The target was a DUF3168 domain-containing protein.

Target sequence: MSFESDLSTLLKTICVRTFPDVAPSGTAAPFIAWQGLGGVTLRALDNTPADKRNTYMQVAVYSLTRAESLTKIRAAEDAICASAAWIARPMGEPITTYEDDTKLYGAIQRFSIWAAR

Starting antibody Fv, with heavy (HC) and light (LC) chains each numbered sequentially: VH: QVQLQQSGPRLVRPSQTLSLTCAISGDSVSNTYAAWSWIRQSPSRGLEWLGRTYYIGKWENDYAVSVKSRITVNPDTSRNQFTLQLNSVTPEDTALYYCARIPLDSPEVAEDPTDYWGQGTLVTVSS VL: QSALTQPASVSGSPGQSITISCTGTSSDVVYFGKVNWYQQHPDKAPKVLLYENSKRASGVSSRFSGSKSGNTASLTISGLQAEDQADYHCSSIANGSTWVFGGGTKLTVL

All structures and binding effects described here were computed, and only experiments could confirm them.

## Variant 1: HC D105L

The mutation D105L in CDR-H3 was predicted to weaken binding greatly. HC Asp105 had packed against target Cys15 and Val16, hydrogen-bonded to the Val16 backbone, and used its own backbone to bond with target Arg17. Leucine cannot make side-chain hydrogen bonds, which may explain why the variant could not be placed reliably on the target. The starting design remained the baseline.

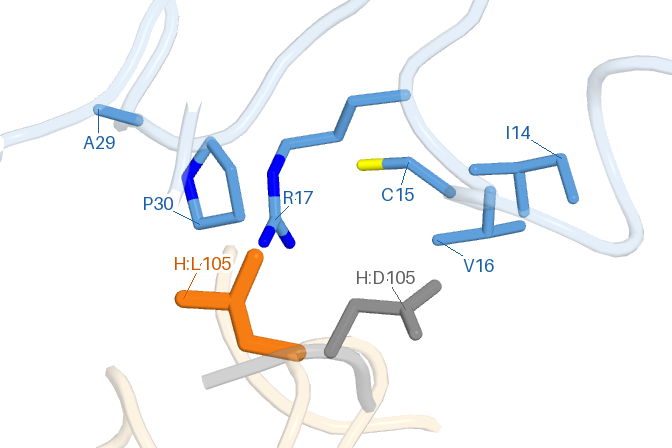
HC D105L overlaid on the baseline pose, with the old side chain gray, the new one orange, and target residues, including Cys15, Val16 and Arg17, blue. The close-ups each come from a single predicted structure, whose polar contacts are dashed; a bond that most other predictions lack is treated as absent in the text.

## Variant 2: HC P107N

Computed binding went down with P107N. In CDR-H3, the ring of HC Pro107 had rested against target Pro30 and Leu64, a nonpolar pair probably ill suited to a polar amide. The variant's binding geometry was uncertain.

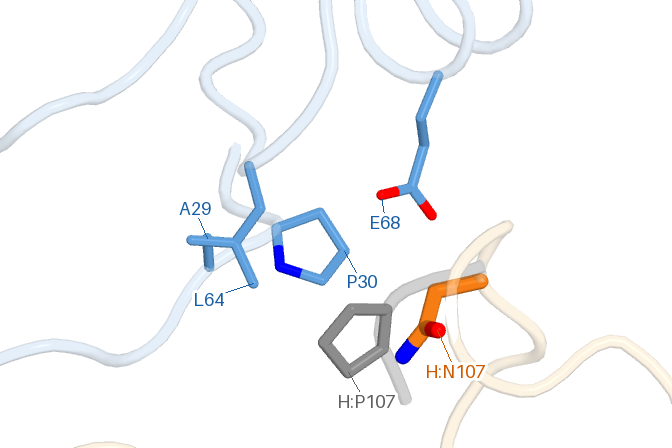
HC P107N beside target Ala29, Pro30, Leu64 and Glu68.

## Variant 3: HC L104M

L104M, also in CDR-H3, scored far below the baseline. HC Leu104 had lain against target Val16 while its backbone hydrogen-bonded to target Arg17. Methionine gave no dependable pose despite being hydrophobic too, suggesting that leucine's branched shape mattered.

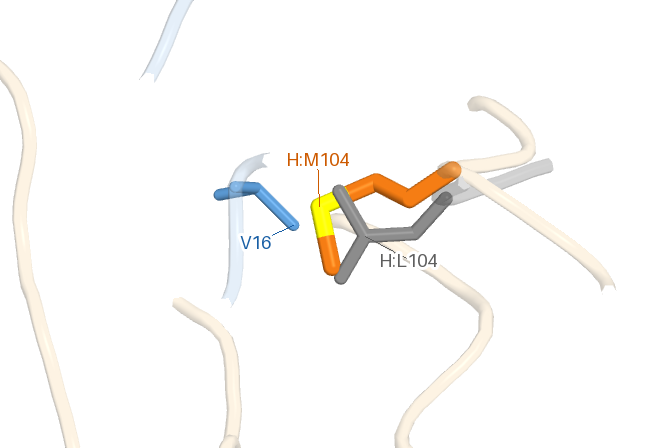
HC L104M next to target Val16.

## Variant 4: LC K34Y

Predicted affinity was much lower with K34Y in CDR-L1. LC Lys34 had sat near target Lys72, so the mutation removed a pairing of like charges. Any relief was apparently outweighed, perhaps by the bulk of the ring, although the modelled complex was too uncertain to show this.

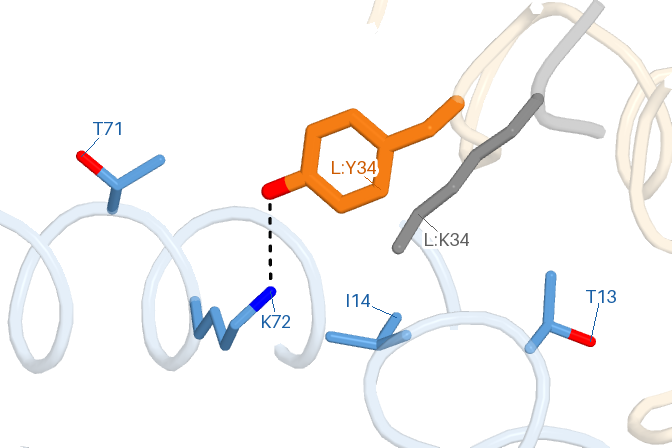
LC K34Y with target Thr13, Ile14, Thr71 and Lys72.

## Variant 5: LC K34G

Removing the same side chain through K34G lowered computed binding. Again the charge near target Lys72 was gone, and again no reliable pose emerged. Bulk could not account for both losses, so LC Lys34 probably contributed something that its contacts did not reveal.

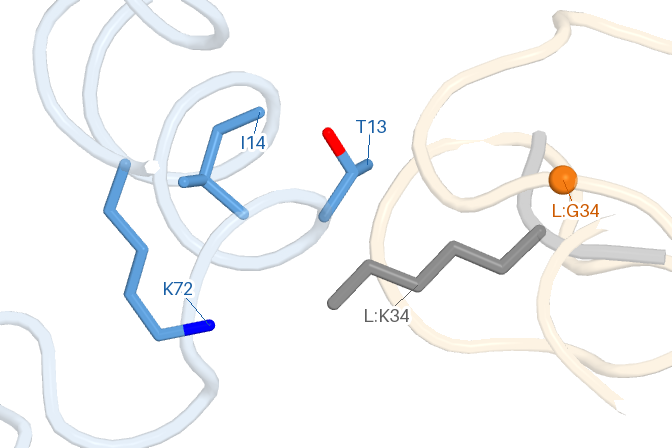
LC K34G superposed on the baseline pose, near target Thr13, Ile14 and Lys72.

## Variant 6: HC G57N

G57N in CDR-H2 was predicted to strengthen binding. HC Gly57 had made no lasting contact, whereas asparagine packed against target Pro24, and neighbouring HC Ile56 gained a contact with target Val16. A modest side chain seemed to extend the loop's reach and settle it against the target. This variant became the baseline.

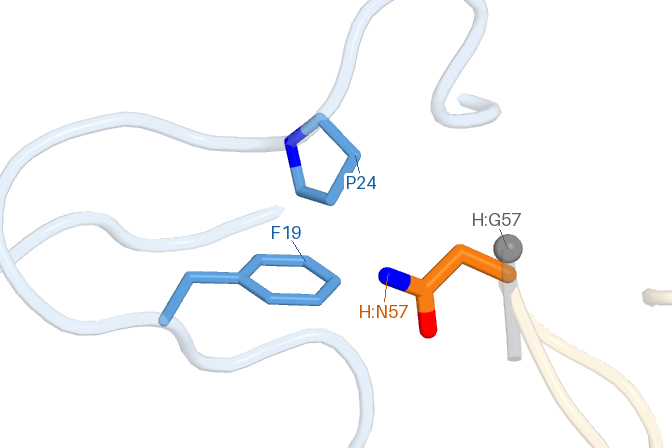
HC G57N beside target Phe19 and Pro24.

## Variant 7: HC A110E

A110E in CDR-H3 scored below the new baseline. Neither alanine nor glutamate engaged the target consistently at this position, so direct contacts did not explain the loss.

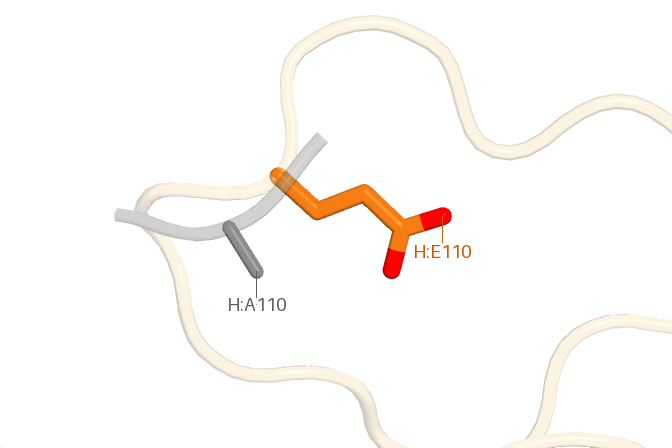
HC A110E, with no target residue close enough to draw.

## Variant 8: HC D105L

Repeated in the presence of HC Asn57, D105L sent computed binding sharply down. The hold of HC Asp105 on target Cys15, Val16 and Arg17 again gave way to an uncertain pose. The added CDR-H2 contacts evidently could not compensate.

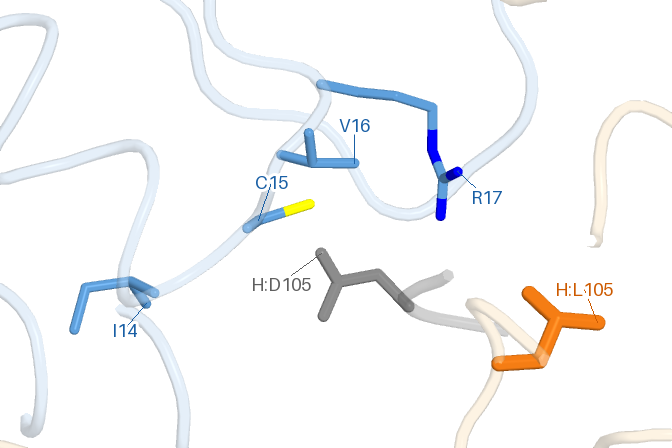
HC D105L laid onto the baseline pose, along target Ile14, Cys15, Val16 and Arg17.

## Variant 9: HC P107L

With P107L, predicted affinity was far lower. HC Pro107 had fitted against target Pro30 and Leu64, but the leucine variant had no well-defined placement. Nonpolar character alone thus seemed insufficient, pointing to a role for proline's compact ring or its restraint of the backbone.

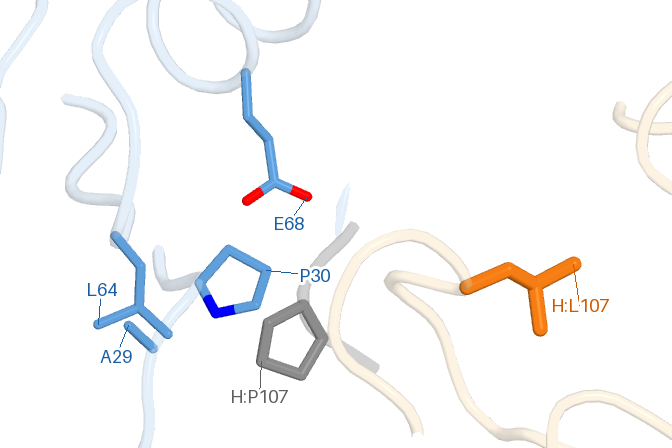
HC P107L overlaid on the baseline pose, with target Ala29, Pro30, Leu64 and Glu68.

## Variant 10: HC P107G

P107G was predicted to weaken binding. Glycine gave up proline's contacts with target Pro30 and Leu64 and only grazed target Glu68. HC Asp105 gained a salt bridge to target Lys72, but lost its packing against target Cys15 and Val16 and its hydrogen bond to the Val16 backbone. Proline therefore appeared to position its neighbours as well as make contacts itself.

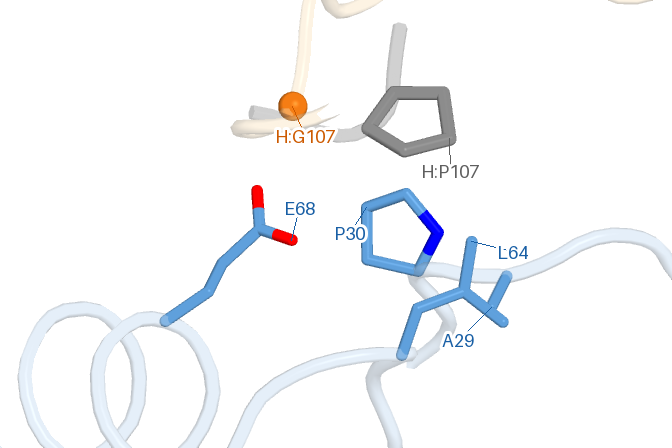
HC P107G near target Ala29, Pro30, Leu64 and Glu68.

## Variant 11: HC D105Q

D105Q scored far below the baseline. Where HC Asp105 had engaged target Cys15 through Arg17, glutamine yielded no trustworthy arrangement. It can form hydrogen bonds, but is longer and uncharged. Together with the leucine results, this suggested a need for aspartate's short reach, its charge, or both.

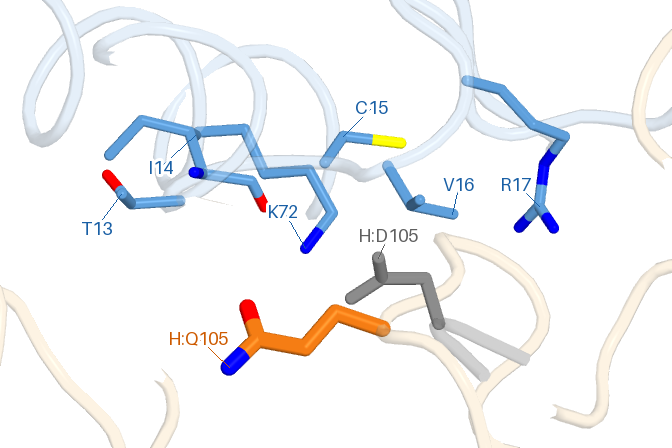
HC D105Q superposed on the baseline pose, with target Thr13 through Arg17 and Lys72.

## Variant 12: LC F32L

Computed binding went up with F32L in CDR-L1. LC Phe32 had packed against target Ala79 and Ala82, while leucine made no persistent contact. Around it, however, LC Tyr31 gained contacts with target Ile14 and Ala79, LC Ile93 met target Thr13, and LC Lys34 no longer lay close to target Lys72. Removing the ring may have let the light chain sit more favourably. The mutation joined HC G57N in the baseline.

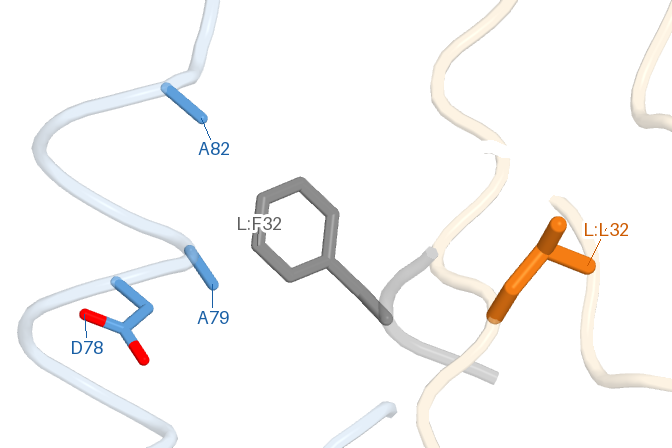
LC F32L beside target Asp78, Ala79 and Ala82.

## Variant 13: HC A110E

On this updated baseline, A110E again gave lower predicted affinity. Neither residue held a contact of its own, but this time HC Leu104 lost its backbone hydrogen bond to target Arg17, and LC Tyr31 lost touch with target Ile14. The cost may have been indirect, through a shift in CDR-H3.

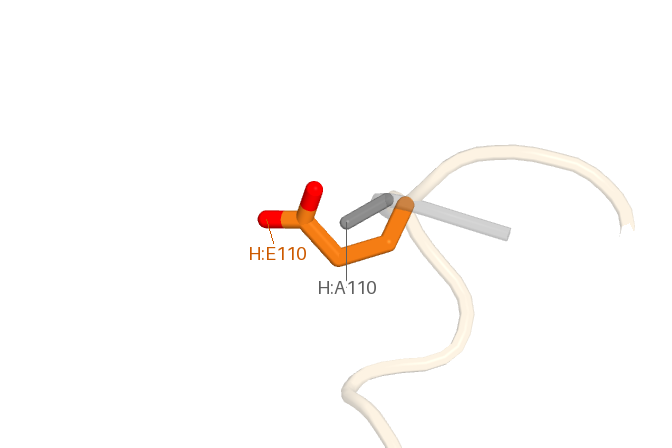
HC A110E, with no target residue within drawing range.

## Variant 14: LC G33I

G33I in CDR-L1 scored above the baseline. Unlike glycine, which had no stable contact, isoleucine packed against target Thr13, and LC Lys34 gained a hydrogen bond to that residue's backbone. A branched hydrocarbon suits threonine's methyl group, and these gains apparently outweighed the loss of LC Tyr31's contacts with target Ile14 and Ala79. The mutation was carried forward with HC G57N and LC F32L.

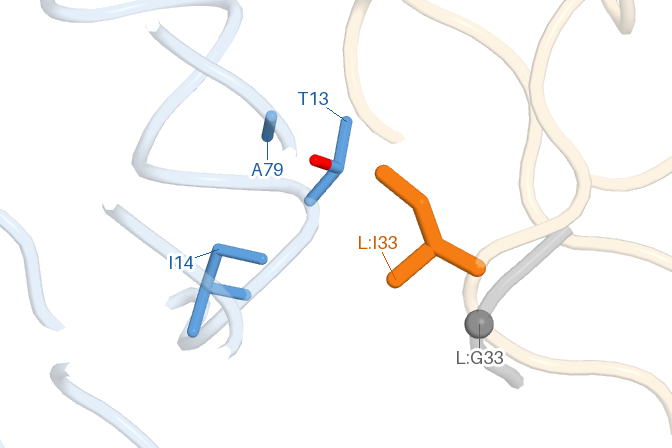
LC G33I with target Thr13, Ile14 and Ala79.

## Variant 15: HC E108I

E108I in CDR-H3 was predicted to weaken binding severely. Despite their like charges, HC Glu108 had packed against target Glu68 and hydrogen-bonded to it through the antibody backbone. Isoleucine kept neither interaction, and LC Lys34 returned to the vicinity of target Lys72. Removing an apparent repulsion seemed to have disturbed the wider fit.

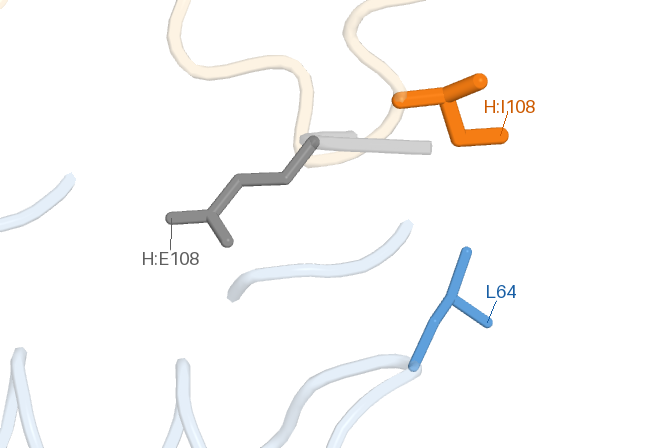
HC E108I near target Leu64, with the baseline binder laid onto the variant's pose.

## Variant 16: LC N95H

Predicted affinity was essentially unchanged by N95H in CDR-L3. Asparagine and histidine each merely brushed target Thr9, consistent with a peripheral position. The baseline kept asparagine.

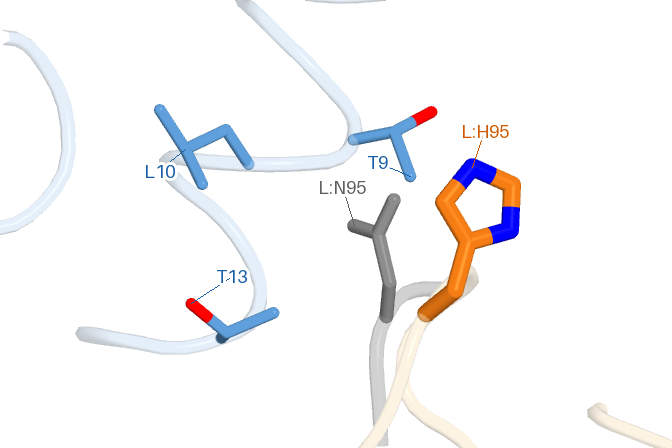
LC N95H beside target Thr9, Leu10 and Thr13.

## Variant 17: LC S97D

Computed binding went steeply down with S97D in CDR-L3. LC Ser97 had no sustained contact, and aspartate made only glancing ones with target Thr9 and Lys12. These did not explain so large a loss, and serine was retained.

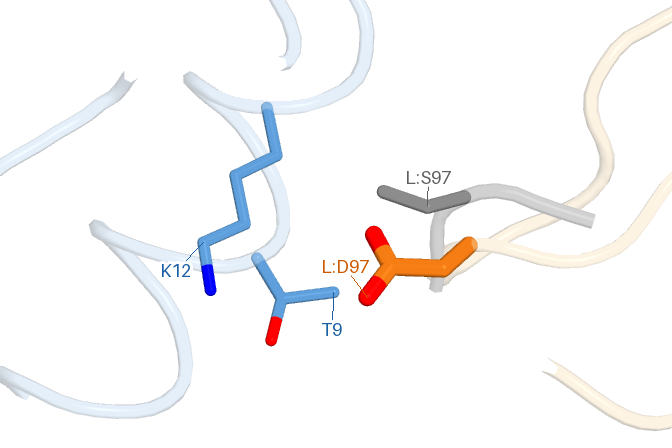
LC S97D next to target Thr9 and Lys12.

## The resulting design

The best design combined HC G57N with LC F32L/G33I. Its predicted affinity was far higher than that of the starting Fv, and its interface was modelled with confidence.

Final sequence: VH: QVQLQQSGPRLVRPSQTLSLTCAISGDSVSNTYAAWSWIRQSPSRGLEWLGRTYYINKWENDYAVSVKSRITVNPDTSRNQFTLQLNSVTPEDTALYYCARIPLDSPEVAEDPTDYWGQGTLVTVSS VL: QSALTQPASVSGSPGQSITISCTGTSSDVVYLIKVNWYQQHPDKAPKVLLYENSKRASGVSSRFSGSKSGNTASLTISGLQAEDQADYHCSSIANGSTWVFGGGTKLTVL

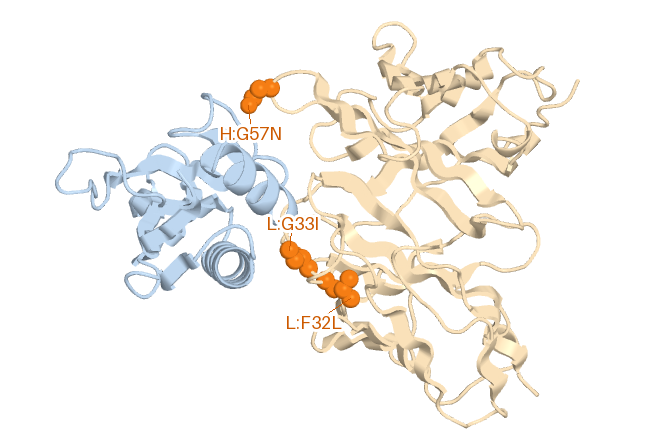
The whole final complex, with the target pale blue, the binder pale orange, and the side chains introduced by HC G57N and LC F32L/G33I as orange spheres.

## What the predictions favoured

Recognition centred on target Val16 and Arg17. The predictions favoured a branched leucine at HC 104 and a short, hydrogen-bonding aspartate at HC 105 against this segment, with a rigid proline at HC 107 against target Pro30 and Leu64. Glutamate at HC 108 was preferred to isoleucine beside target Glu68. HC Tyr33, Tyr54, Ile56 and Val109 supplied further aromatic and aliphatic packing, although none was varied.

Around this core, the models favoured asparagine at HC 57, which in the final complex touched target Pro24 and hydrogen-bonded to target Thr27. In the light chain they preferred leucine to phenylalanine at LC 32, isoleucine at LC 33 against target Thr13, and lysine at LC 34, which ultimately bonded to the backbones of target Thr13 and Ile14.

The predictions argued against replacing the CDR-H3 contact residues, even as conservatively as HC L104M, and against adding acidic side chains at HC 110 or LC 97. They also discouraged removing a charge merely because a like charge lay nearby: at both LC 34 and HC 108, every replacement tried lowered computed binding.